The target was a PH domain-containing protein from Nostocaceae.

Target sequence: MKYWRIEGTYLVYIELDYDVPLQFIFTEERLSQWVQHLSEKRWGTPEVIDEFFNAASTWMIQHQKDKVFV

Starting antibody Fv, numbered sequentially along its heavy (H:) and light (L:) chains: VH: EVKLVESGGGLVQPGGSLTLSCATSGFTFSDYNMYWVRQTPEKRLEWVAYISKKSLLIYYSDAVKGRFTISRDNAKNTLFLQMSRLKSEDTAVYYCARNLRGKEFYWGQGTSVTVSS VL: DVVMTQTPLSLPVSLGDQASISCRSSQSLDGFDEDKSLHWYLQKPGQSPKLLIYKVSNRASGVPDRFSGSGSGTDFTLKISRVEAEDLGVYFCSQSLDYDDMTFGGGTKLEIK

Predicted starting complex, target first:
Amino acid sequence: MKYWRIEGTYLVYIELDYDVPLQFIFTEERLSQWVQHLSEKRWGTPEVIDEFFNAASTWMIQHQKDKVFV
Amino acid sequence: EVKLVESGGGLVQPGGSLTLSCATSGFTFSDYNMYWVRQTPEKRLEWVAYISKKSLLIYYSDAVKGRFTISRDNAKNTLFLQMSRLKSEDTAVYYCARNLRGKEFYWGQGTSVTVSS
Amino acid sequence: DVVMTQTPLSLPVSLGDQASISCRSSQSLDGFDEDKSLHWYLQKPGQSPKLLIYKVSNRASGVPDRFSGSGSGTDFTLKISRVEAEDLGVYFCSQSLDYDDMTFGGGTKLEIK
Repeated sequence: MKYWRIEGTYLVYIELDYDVPLQFIFTEERLSQWVQHLSEKRWGTPEVIDEFFNAASTWMIQHQKDKVFV
Repeated sequence: EVKLVESGGGLVQPGGSLTLSCATSGFTFSDYNMYWVRQTPEKRLEWVAYISKKSLLIYYSDAVKGRFTISRDNAKNTLFLQMSRLKSEDTAVYYCARNLRGKEFYWGQGTSVTVSS
Repeated sequence: DVVMTQTPLSLPVSLGDQASISCRSSQSLDGFDEDKSLHWYLQKPGQSPKLLIYKVSNRASGVPDRFSGSGSGTDFTLKISRVEAEDLGVYFCSQSLDYDDMTFGGGTKLEIK
């Protein structure tokens, strides 16, 4: 990833150390709320938002309760 | 021990220039976003400039935009503030500060700048 | 810009008293917790400011538990349950949105009597 890194249960915007708590992003509605919120940032370019969405979506799928503990 | 030591302050005439330095030690400088904040003679605190850890995001207060330049040298653990076209309103104690997500906002000791004719 | 208004400007106290300092923002600081950037600083005489409370209510390392922060929206409070001599100085609140819009309150001087 170019703009974000995963650190524990957080997605962190590398340049600013802006933390997004992935453990609270367990619905598509909450993910959409975060995408909207980040798009309002001066640093929330389309490229940054695209990478965030892909990483958060992947994390959600991998950490669904049945997939996380298989 | 975390240390931030500002230097380069002094007396300067209006319209003059001055470069401030902030030497840091006791932490990994390149992991931290940095600020310049000033305290006026009236003891009010004013943000001056901001630089992200790789210098990709740089912001200035409206009061200094176009006159001041913030920069950093991560290899030398040093923050800089180049000040030009100085005005009497720029008279203040200038602090450098590091930031870790608001959790560890740590201030240096300050360096005094006086702009007087 | 977000304007931060502190009251009172001066707060005379006796040692052992409870003290309360108010900070009001011109815009709500509610929203995503990651954006809640209200902080408190103490500047003791002859010293630089030091972080006291971050993100409304979290004490910085080494800060005694007699200090507590609270608030939401536009109204925030710093409380000192029992003032000690080492607590004297000027208290500042601050806010930050998007890392480039940091503003400070005007300060509150905590002083004896």

Every structure and binding outcome here came from a computed prediction, and none was measured.

H:K54S/L:Y99G/L:D100E was checked in silico and looked like a binder upgrade. In CDR-H2, H:Ser54 kept the backbone hydrogen bond to the target's Glu15 and added a second where the lysine had only packed. In CDR-L3, L:Gly99 gave up packing on target Leu16, and L:Glu100 lost the aspartate's salt bridge to target Arg42, which L:Asp101 picked up. A small hydroxyl group plausibly suited Glu15, but the gain could not be assigned to one replacement. All three entered the running best.

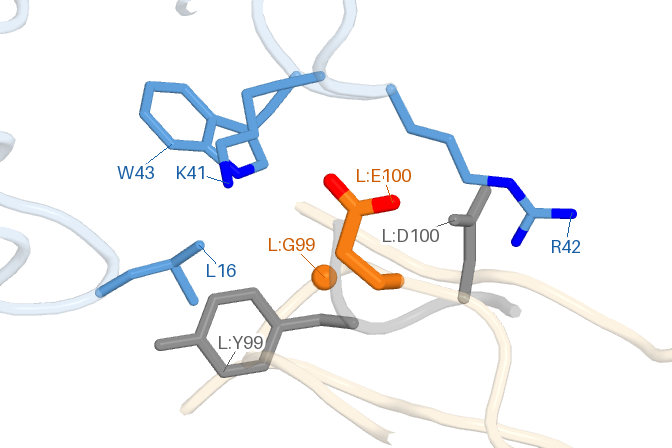
L:Y99G and L:D100E near target Leu16, Lys41, Arg42 and Trp43, with the old binder laid onto the new pose, old side chains in gray, new ones in orange and target residues in blue. Here and below, any dashes link polar atoms that lie close in one sampled model; the text follows the consensus of the predictions, so the two can differ.

H:L56E/L:D35N/L:G99S was flagged as probably looser than the running best. L:Asp35 in CDR-L1 had hydrogen-bonded to the target's Tyr18 and His37 and formed a salt bridge with its Lys41, whereas the neutral asparagine held no steady contact. H:Glu56 met Glu15 as the leucine had, and L:Ser99 made no lasting contact. Losing the L:Asp35 network was a likely cause, though an extra acid beside Glu15 may also have hurt.

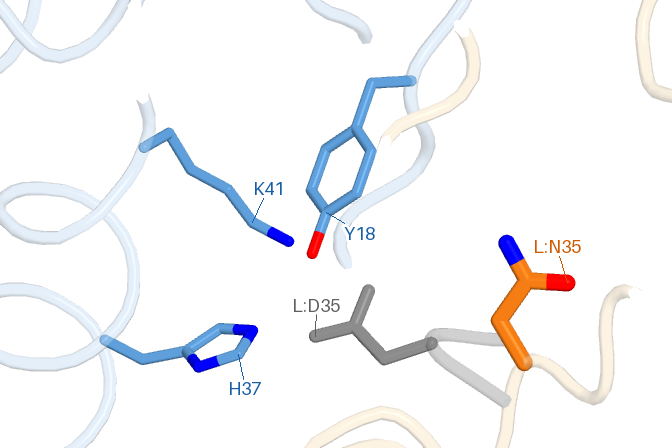
L:D35N with target Tyr18, His37 and Lys41.

Relative to the running best, H:L57Y/L:D101E was likely neutral for binding. H:Tyr57 kept the leucine's packing on target Glu15, Leu16 and Trp43, and also reached Tyr13, adding packing and a hydrogen bond. L:Glu101 preserved the salt bridge to Arg42. The extra contacts brought no net benefit, and the pair was not kept.

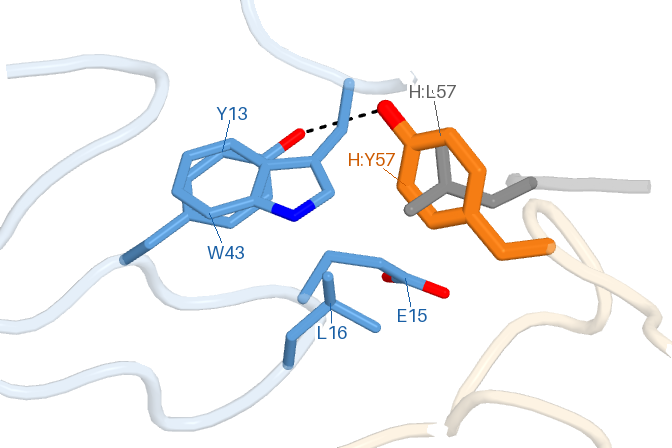
H:L57Y with target Tyr13, Glu15, Leu16 and Trp43.

Bearing L:G99Y, the binder was predicted to bind with about unchanged strength. The glycine had only grazed the target, and the restored tyrosine packed on target Tyr18 instead of its original partner, Leu16. This suggested that removing the tyrosine had not been the main source of the first design's gain. Glycine stayed.

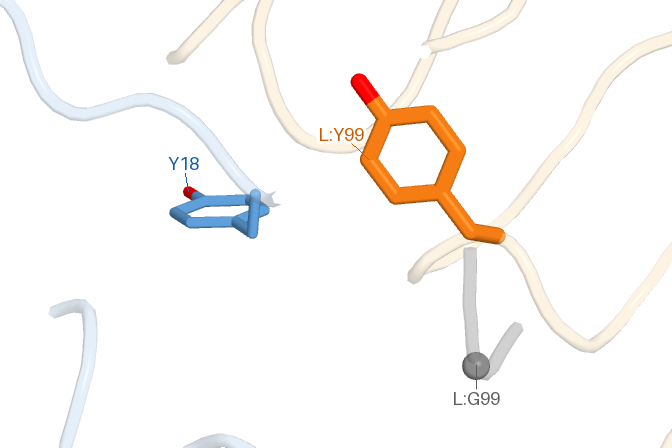
L:G99Y with target Tyr18, the old binder laid onto the new pose.

H:Y59E was expected to leave the complex about as stable as the running best. H:Tyr59 in CDR-H2 had packed on the target's Arg42, and glutamate kept that packing while adding a salt bridge. The charge pair may only have made up for the lost ring, since exposed salt bridges compete with water. Tyrosine was retained.

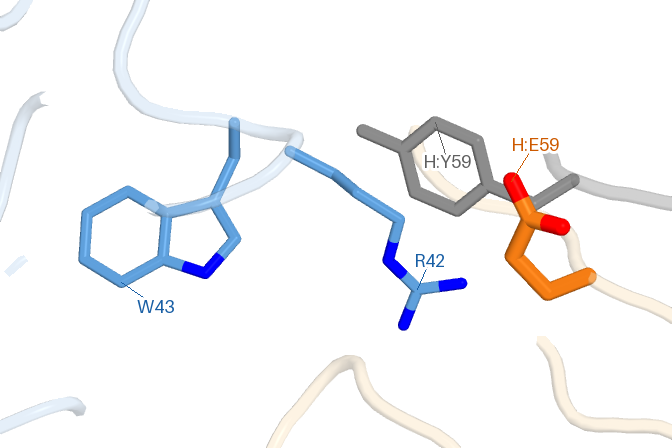
H:Y59E with target Arg42 and Trp43.

With H:S52Y/L:F32V in the binder, predicted affinity fell sharply. No reliable pose emerged, so the new contacts could not be read. H:Ser52 had hydrogen-bonded to and packed on target Glu15, while L:Phe32 had lain against the target's helical residues Arg30, Gln33, Trp34 and His37. Tyrosine may have been too bulky for the first site and valine too small to cover the second.

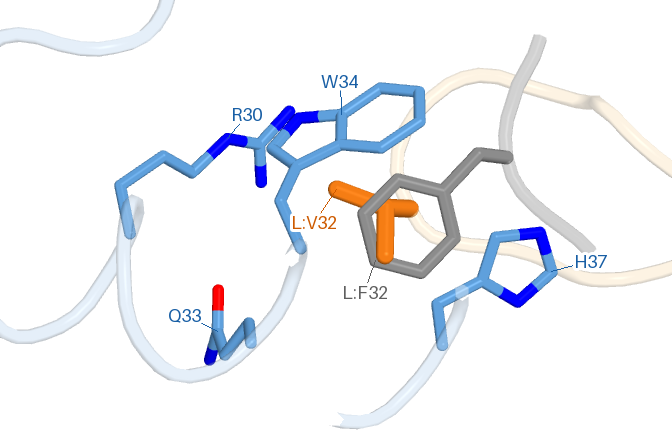
L:F32V with target Arg30, Gln33, Trp34 and His37.

An in silico check of H:L100R pointed to a better binder. This CDR-H3 position made only glancing contact with the target's Asp17, both as leucine and as arginine, so direct contacts did not explain the gain. Longer-range attraction to the acidic patch around Asp17 was one possibility. H:Arg100 joined the running best.

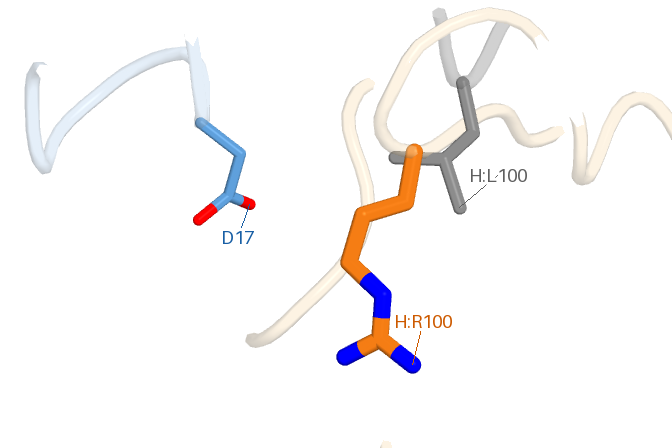
H:L100R with target Asp17.

H:N33W/H:R100Y was flagged as probably far looser than the running best. The complex could not be placed with confidence. H:Asn33 in CDR-H1 had sat at the edge of contact with target Glu15 and Leu16, and H:Arg100 similarly near Asp17. Two large rings may have crowded this stretch, and the design also gave up the arginine that had just been favored.

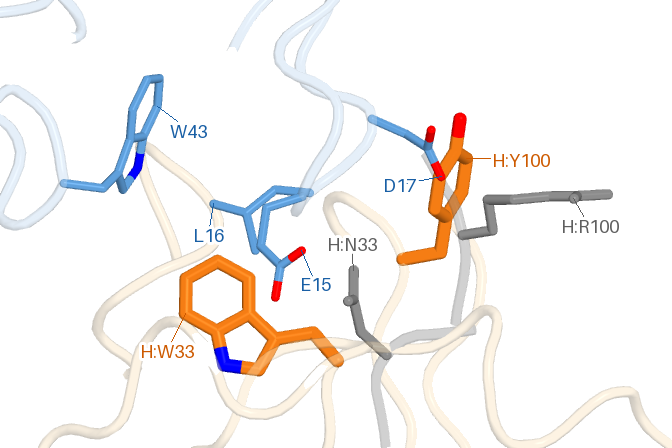
H:N33W and H:R100Y with target Glu15, Leu16, Asp17 and Trp43.

H:Y50L/H:S52A was likely to be strongly detrimental to binding. H:Tyr50 in CDR-H2 had packed on the target's Leu16 in the running best, but the shorter leucine made no steady contact. H:Ala52 still packed on Glu15 yet lacked the hydroxyl for the hydrogen bond. Either loss could have mattered, as both loosened the hold on the same target loop.

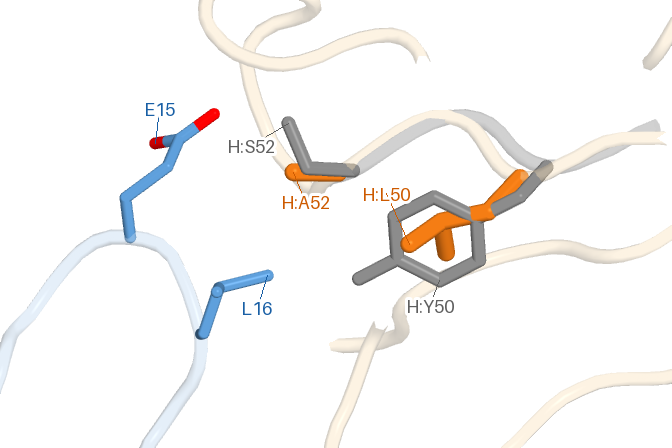
H:S52A and H:Y50L with target Glu15 and Leu16.

Carrying H:Y50F/L:E100D, the binder was predicted to bind much more strongly. H:Phe50 packed on target Leu16 as the tyrosine had, and dropping the hydroxyl may have suited that nonpolar neighbor. L:Asp100, a return to the starting residue, lost the glutamate's salt bridge to target Lys41 and only brushed Lys41 and Arg42. The contacts did not account for so large a gain or show which replacement supplied it. Both were carried into the running best.

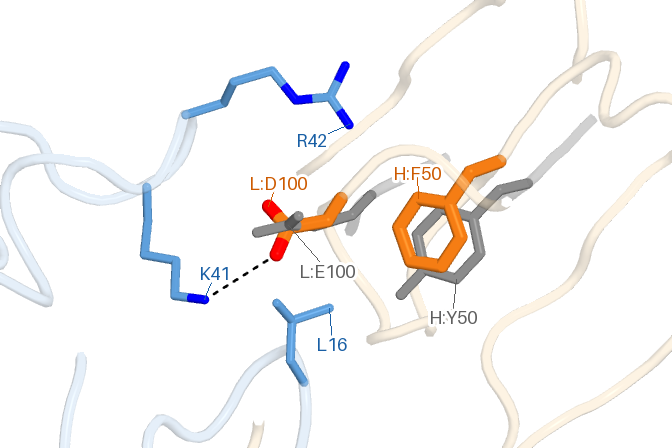
L:E100D and H:Y50F with target Leu16, Lys41 and Arg42.

L:D33E was expected to make no real difference to the strength of the complex. Neither acid at this CDR-L1 position held a steady contact with the target, and the charge was unchanged, so the extra methylene apparently had nothing to act on. Aspartate stayed.

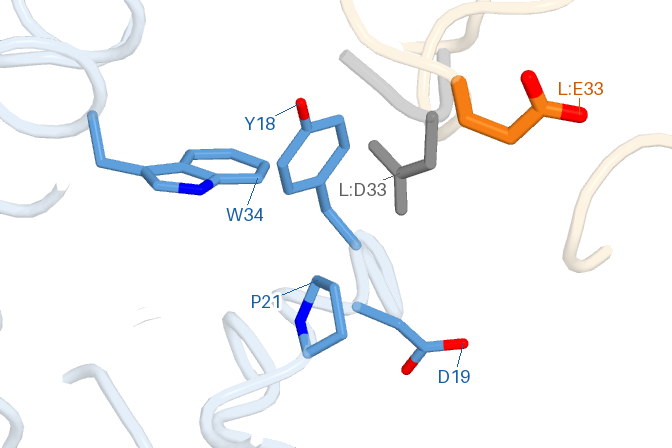
L:D33E with target Tyr18, Asp19, Pro21 and Trp34.

When H:L57W/L:G99M/L:D101E went into the binder, modelled affinity dropped. H:Trp57 hydrogen-bonded to target Tyr13 and packed on Leu16, Trp43 and Thr45, but no longer on Glu15. In the running best, L:Gly99 now made a backbone hydrogen bond to target Arg42, and methionine traded this for packing on Tyr18. L:Glu101 also lost its salt bridge to Arg42, although L:Asp100 formed one. The rearranged hold on Arg42 may have cost more than the larger side chains added.

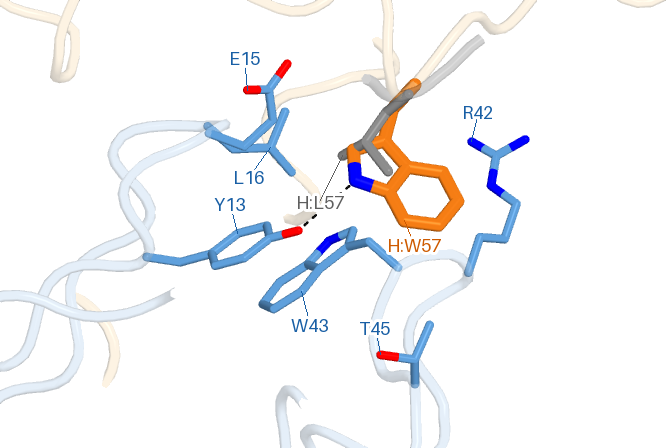
H:L57W with target Tyr13, Glu15, Leu16, Arg42, Trp43 and Thr45.

Checked in silico, H:L57Y/L:D100G/L:D101E looked like a major downgrade. H:Tyr57 again reached target Tyr13 and L:Glu101 paired with Arg42, but L:Gly100 made no steady contact and the L:Gly99 backbone bond disappeared. H:L57Y/L:D101E had been neutral on an earlier running best, which cast suspicion on L:D100G. Despite its light contact, the aspartate may have supplied useful charge near Lys41 and Arg42 or steadied the loop.

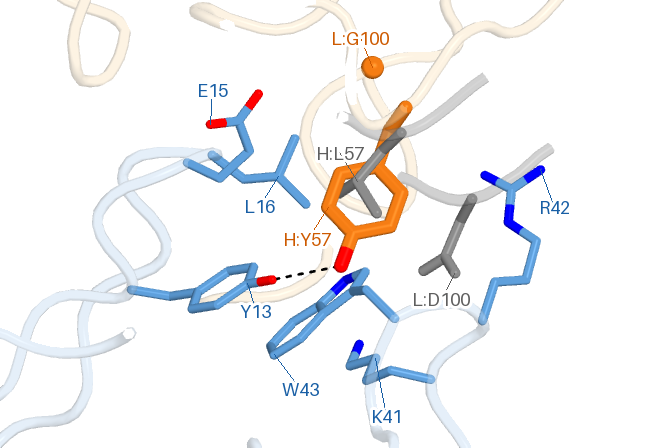
H:L57Y and L:D100G with target Tyr13, Glu15, Leu16, Lys41, Arg42 and Trp43.

H:L57Y/L:G99D was flagged as probably weaker than the running best. H:Tyr57 made its usual added contacts with target Tyr13. L:Asp99 merely grazed Leu16 and lost the glycine's backbone bond to Arg42, whose salt bridge shifted from L:Asp101 to L:Asp100. Glycine may have allowed a loop shape that suited this version of the binder, though the two replacements were not separated.

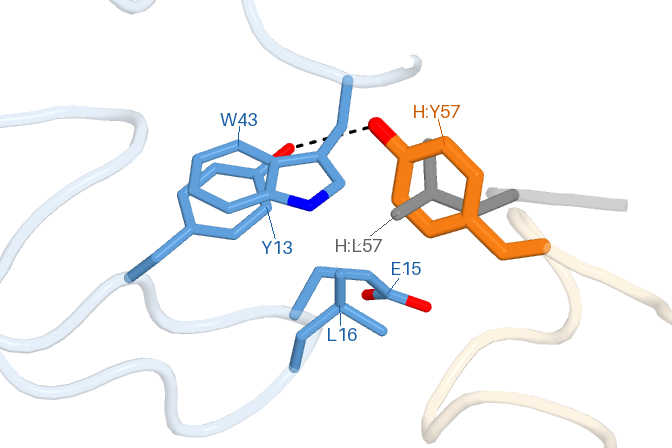
H:L57Y with target Tyr13, Glu15, Leu16 and Trp43.

L:D100R was likely, relative to the running best, to be very harmful to binding. Where the aspartate had lightly touched the target's Lys41 and Arg42, the arginine packed against Arg42 and brought two positive charges together. The L:Gly99 backbone bond was lost too. Repulsion was the natural inference, and this single replacement supported keeping an acid beside the basic target loop.

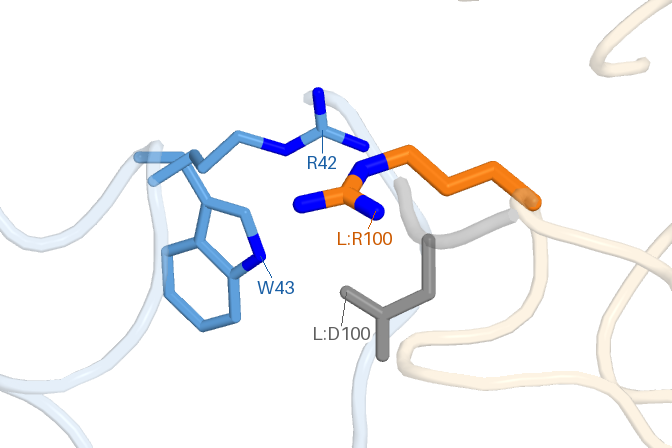
L:D100R with target Arg42 and Trp43, the old binder laid onto the new pose.

With H:S54Y/H:L57Y/L:F32V, the binder was predicted to bind far less strongly. H:Tyr54 kept the backbone bond to target Glu15 but exchanged the serine's second hydrogen bond for packing, and H:Tyr57 reached Tyr13 as before. L:Val32 still touched Trp34 and His37 but lost Arg30 and Gln33. The lost hydrogen bond and the reduced helix coverage were both plausible causes. Because a pose survived here with L:Val32, H:S52Y seemed the likelier reason for the earlier loss of one.

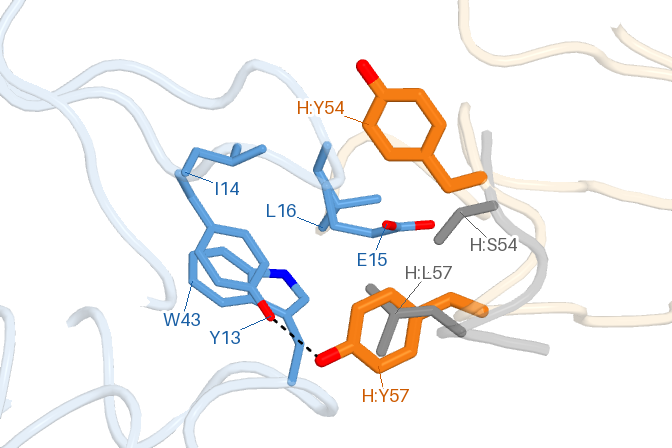
H:L57Y and H:S54Y with target Tyr13, Ile14, Glu15, Leu16 and Trp43.

H:F50R/H:Y59W/H:R101S was expected to weaken the complex. H:Arg101 in CDR-H3 had formed salt bridges with target Glu7 and Asp19 and packed on Asp17, despite lying near the like-charged Arg5, whereas serine hardly reached this patch. H:Arg50 gave up most of the phenylalanine's contact with Leu16. H:Trp59 packed on Leu16 as well as Arg42, which apparently did not offset those losses.

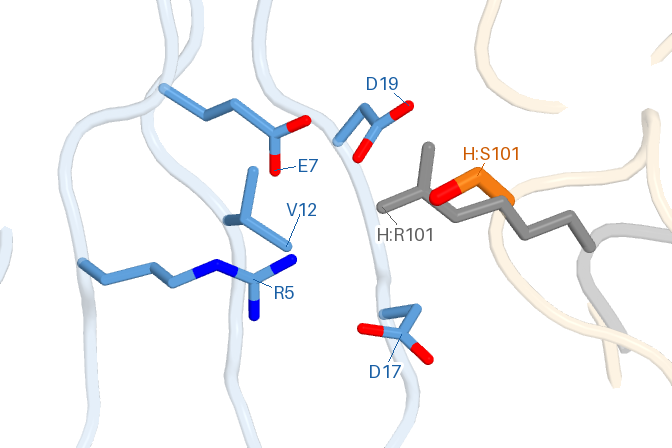
H:R101S with target Arg5, Glu7, Val12, Asp17 and Asp19.

Putting H:Y59N into the binder lowered its predicted affinity. Asparagine still packed on the target's Arg42, but CDR-L3 rearranged its contacts, losing the L:Gly99 backbone bond and gaining others to Lys41, Arg42 and Trp43. Glutamate had been tolerated here earlier, so Arg42 seemed to favor either an aromatic face or a negative charge, and asparagine offered neither.

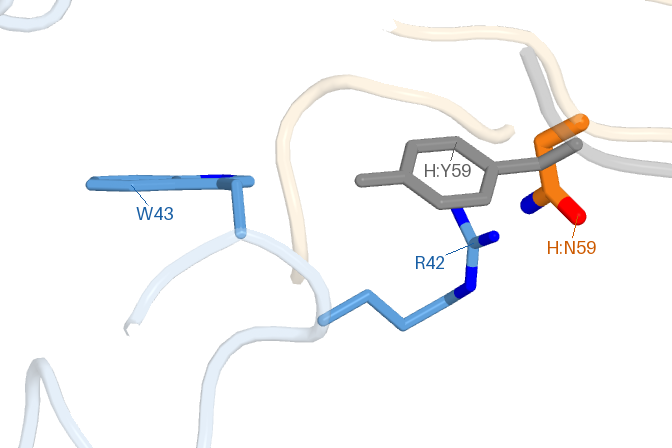
H:Y59N with target Arg42 and Trp43.

The best design overall was the one reached with H:Y50F/L:E100D. It differed from the start by H:Y50F/H:K54S/H:L100R/L:Y99G, with L:Asp100 restored. It was predicted to bind far better than the starting Fv, through a confidently modelled interface.

Final sequences: VH: EVKLVESGGGLVQPGGSLTLSCATSGFTFSDYNMYWVRQTPEKRLEWVAFISKSSLLIYYSDAVKGRFTISRDNAKNTLFLQMSRLKSEDTAVYYCARNRRGKEFYWGQGTSVTVSS VL: DVVMTQTPLSLPVSLGDQASISCRSSQSLDGFDEDKSLHWYLQKPGQSPKLLIYKVSNRASGVPDRFSGSGSGTDFTLKISRVEAEDLGVYFCSQSLDGDDMTFGGGTKLEIK

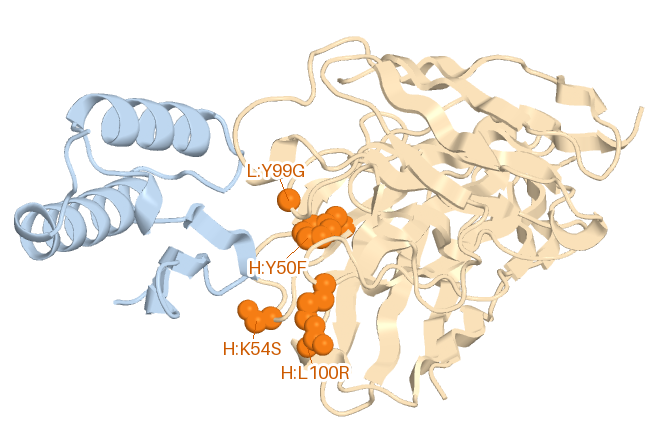
The whole final complex, with the target in pale blue, the binder in pale orange and the side chains that differ from the start as orange spheres.

The predictions favored a close CDR-H2 fit around the target's Glu15 and Leu16. Small hydrogen-bonding serines at H:52 and H:54 met Glu15, while H:Phe50 and H:Leu57 covered Leu16, the latter also touching Trp43. Larger rings at H:57 added contacts but appeared in no improved design. On the target's helix, the broad ring of L:Phe32 was preferred, and the design lacking L:Asp35 fared worse.

They also favored matching the target's two charged patches. H:Lys53 and H:Arg101 paired with the acidic group of Glu7, Asp17 and Asp19, and H:Arg100 helped from nearby. The basic Lys41 and Arg42 were best served by aspartates at L:100 and L:101, with glycine at L:99 and tyrosine at H:59, where glutamate was tolerated. The clearest things to avoid were arginine at L:100 and asparagine at H:59. On evidence from combined replacements only, the predictions also disfavored bulky rings at H:33, H:52 and H:54, loss of the ring at H:50 or L:32, and removal of the charge at L:100 or H:101.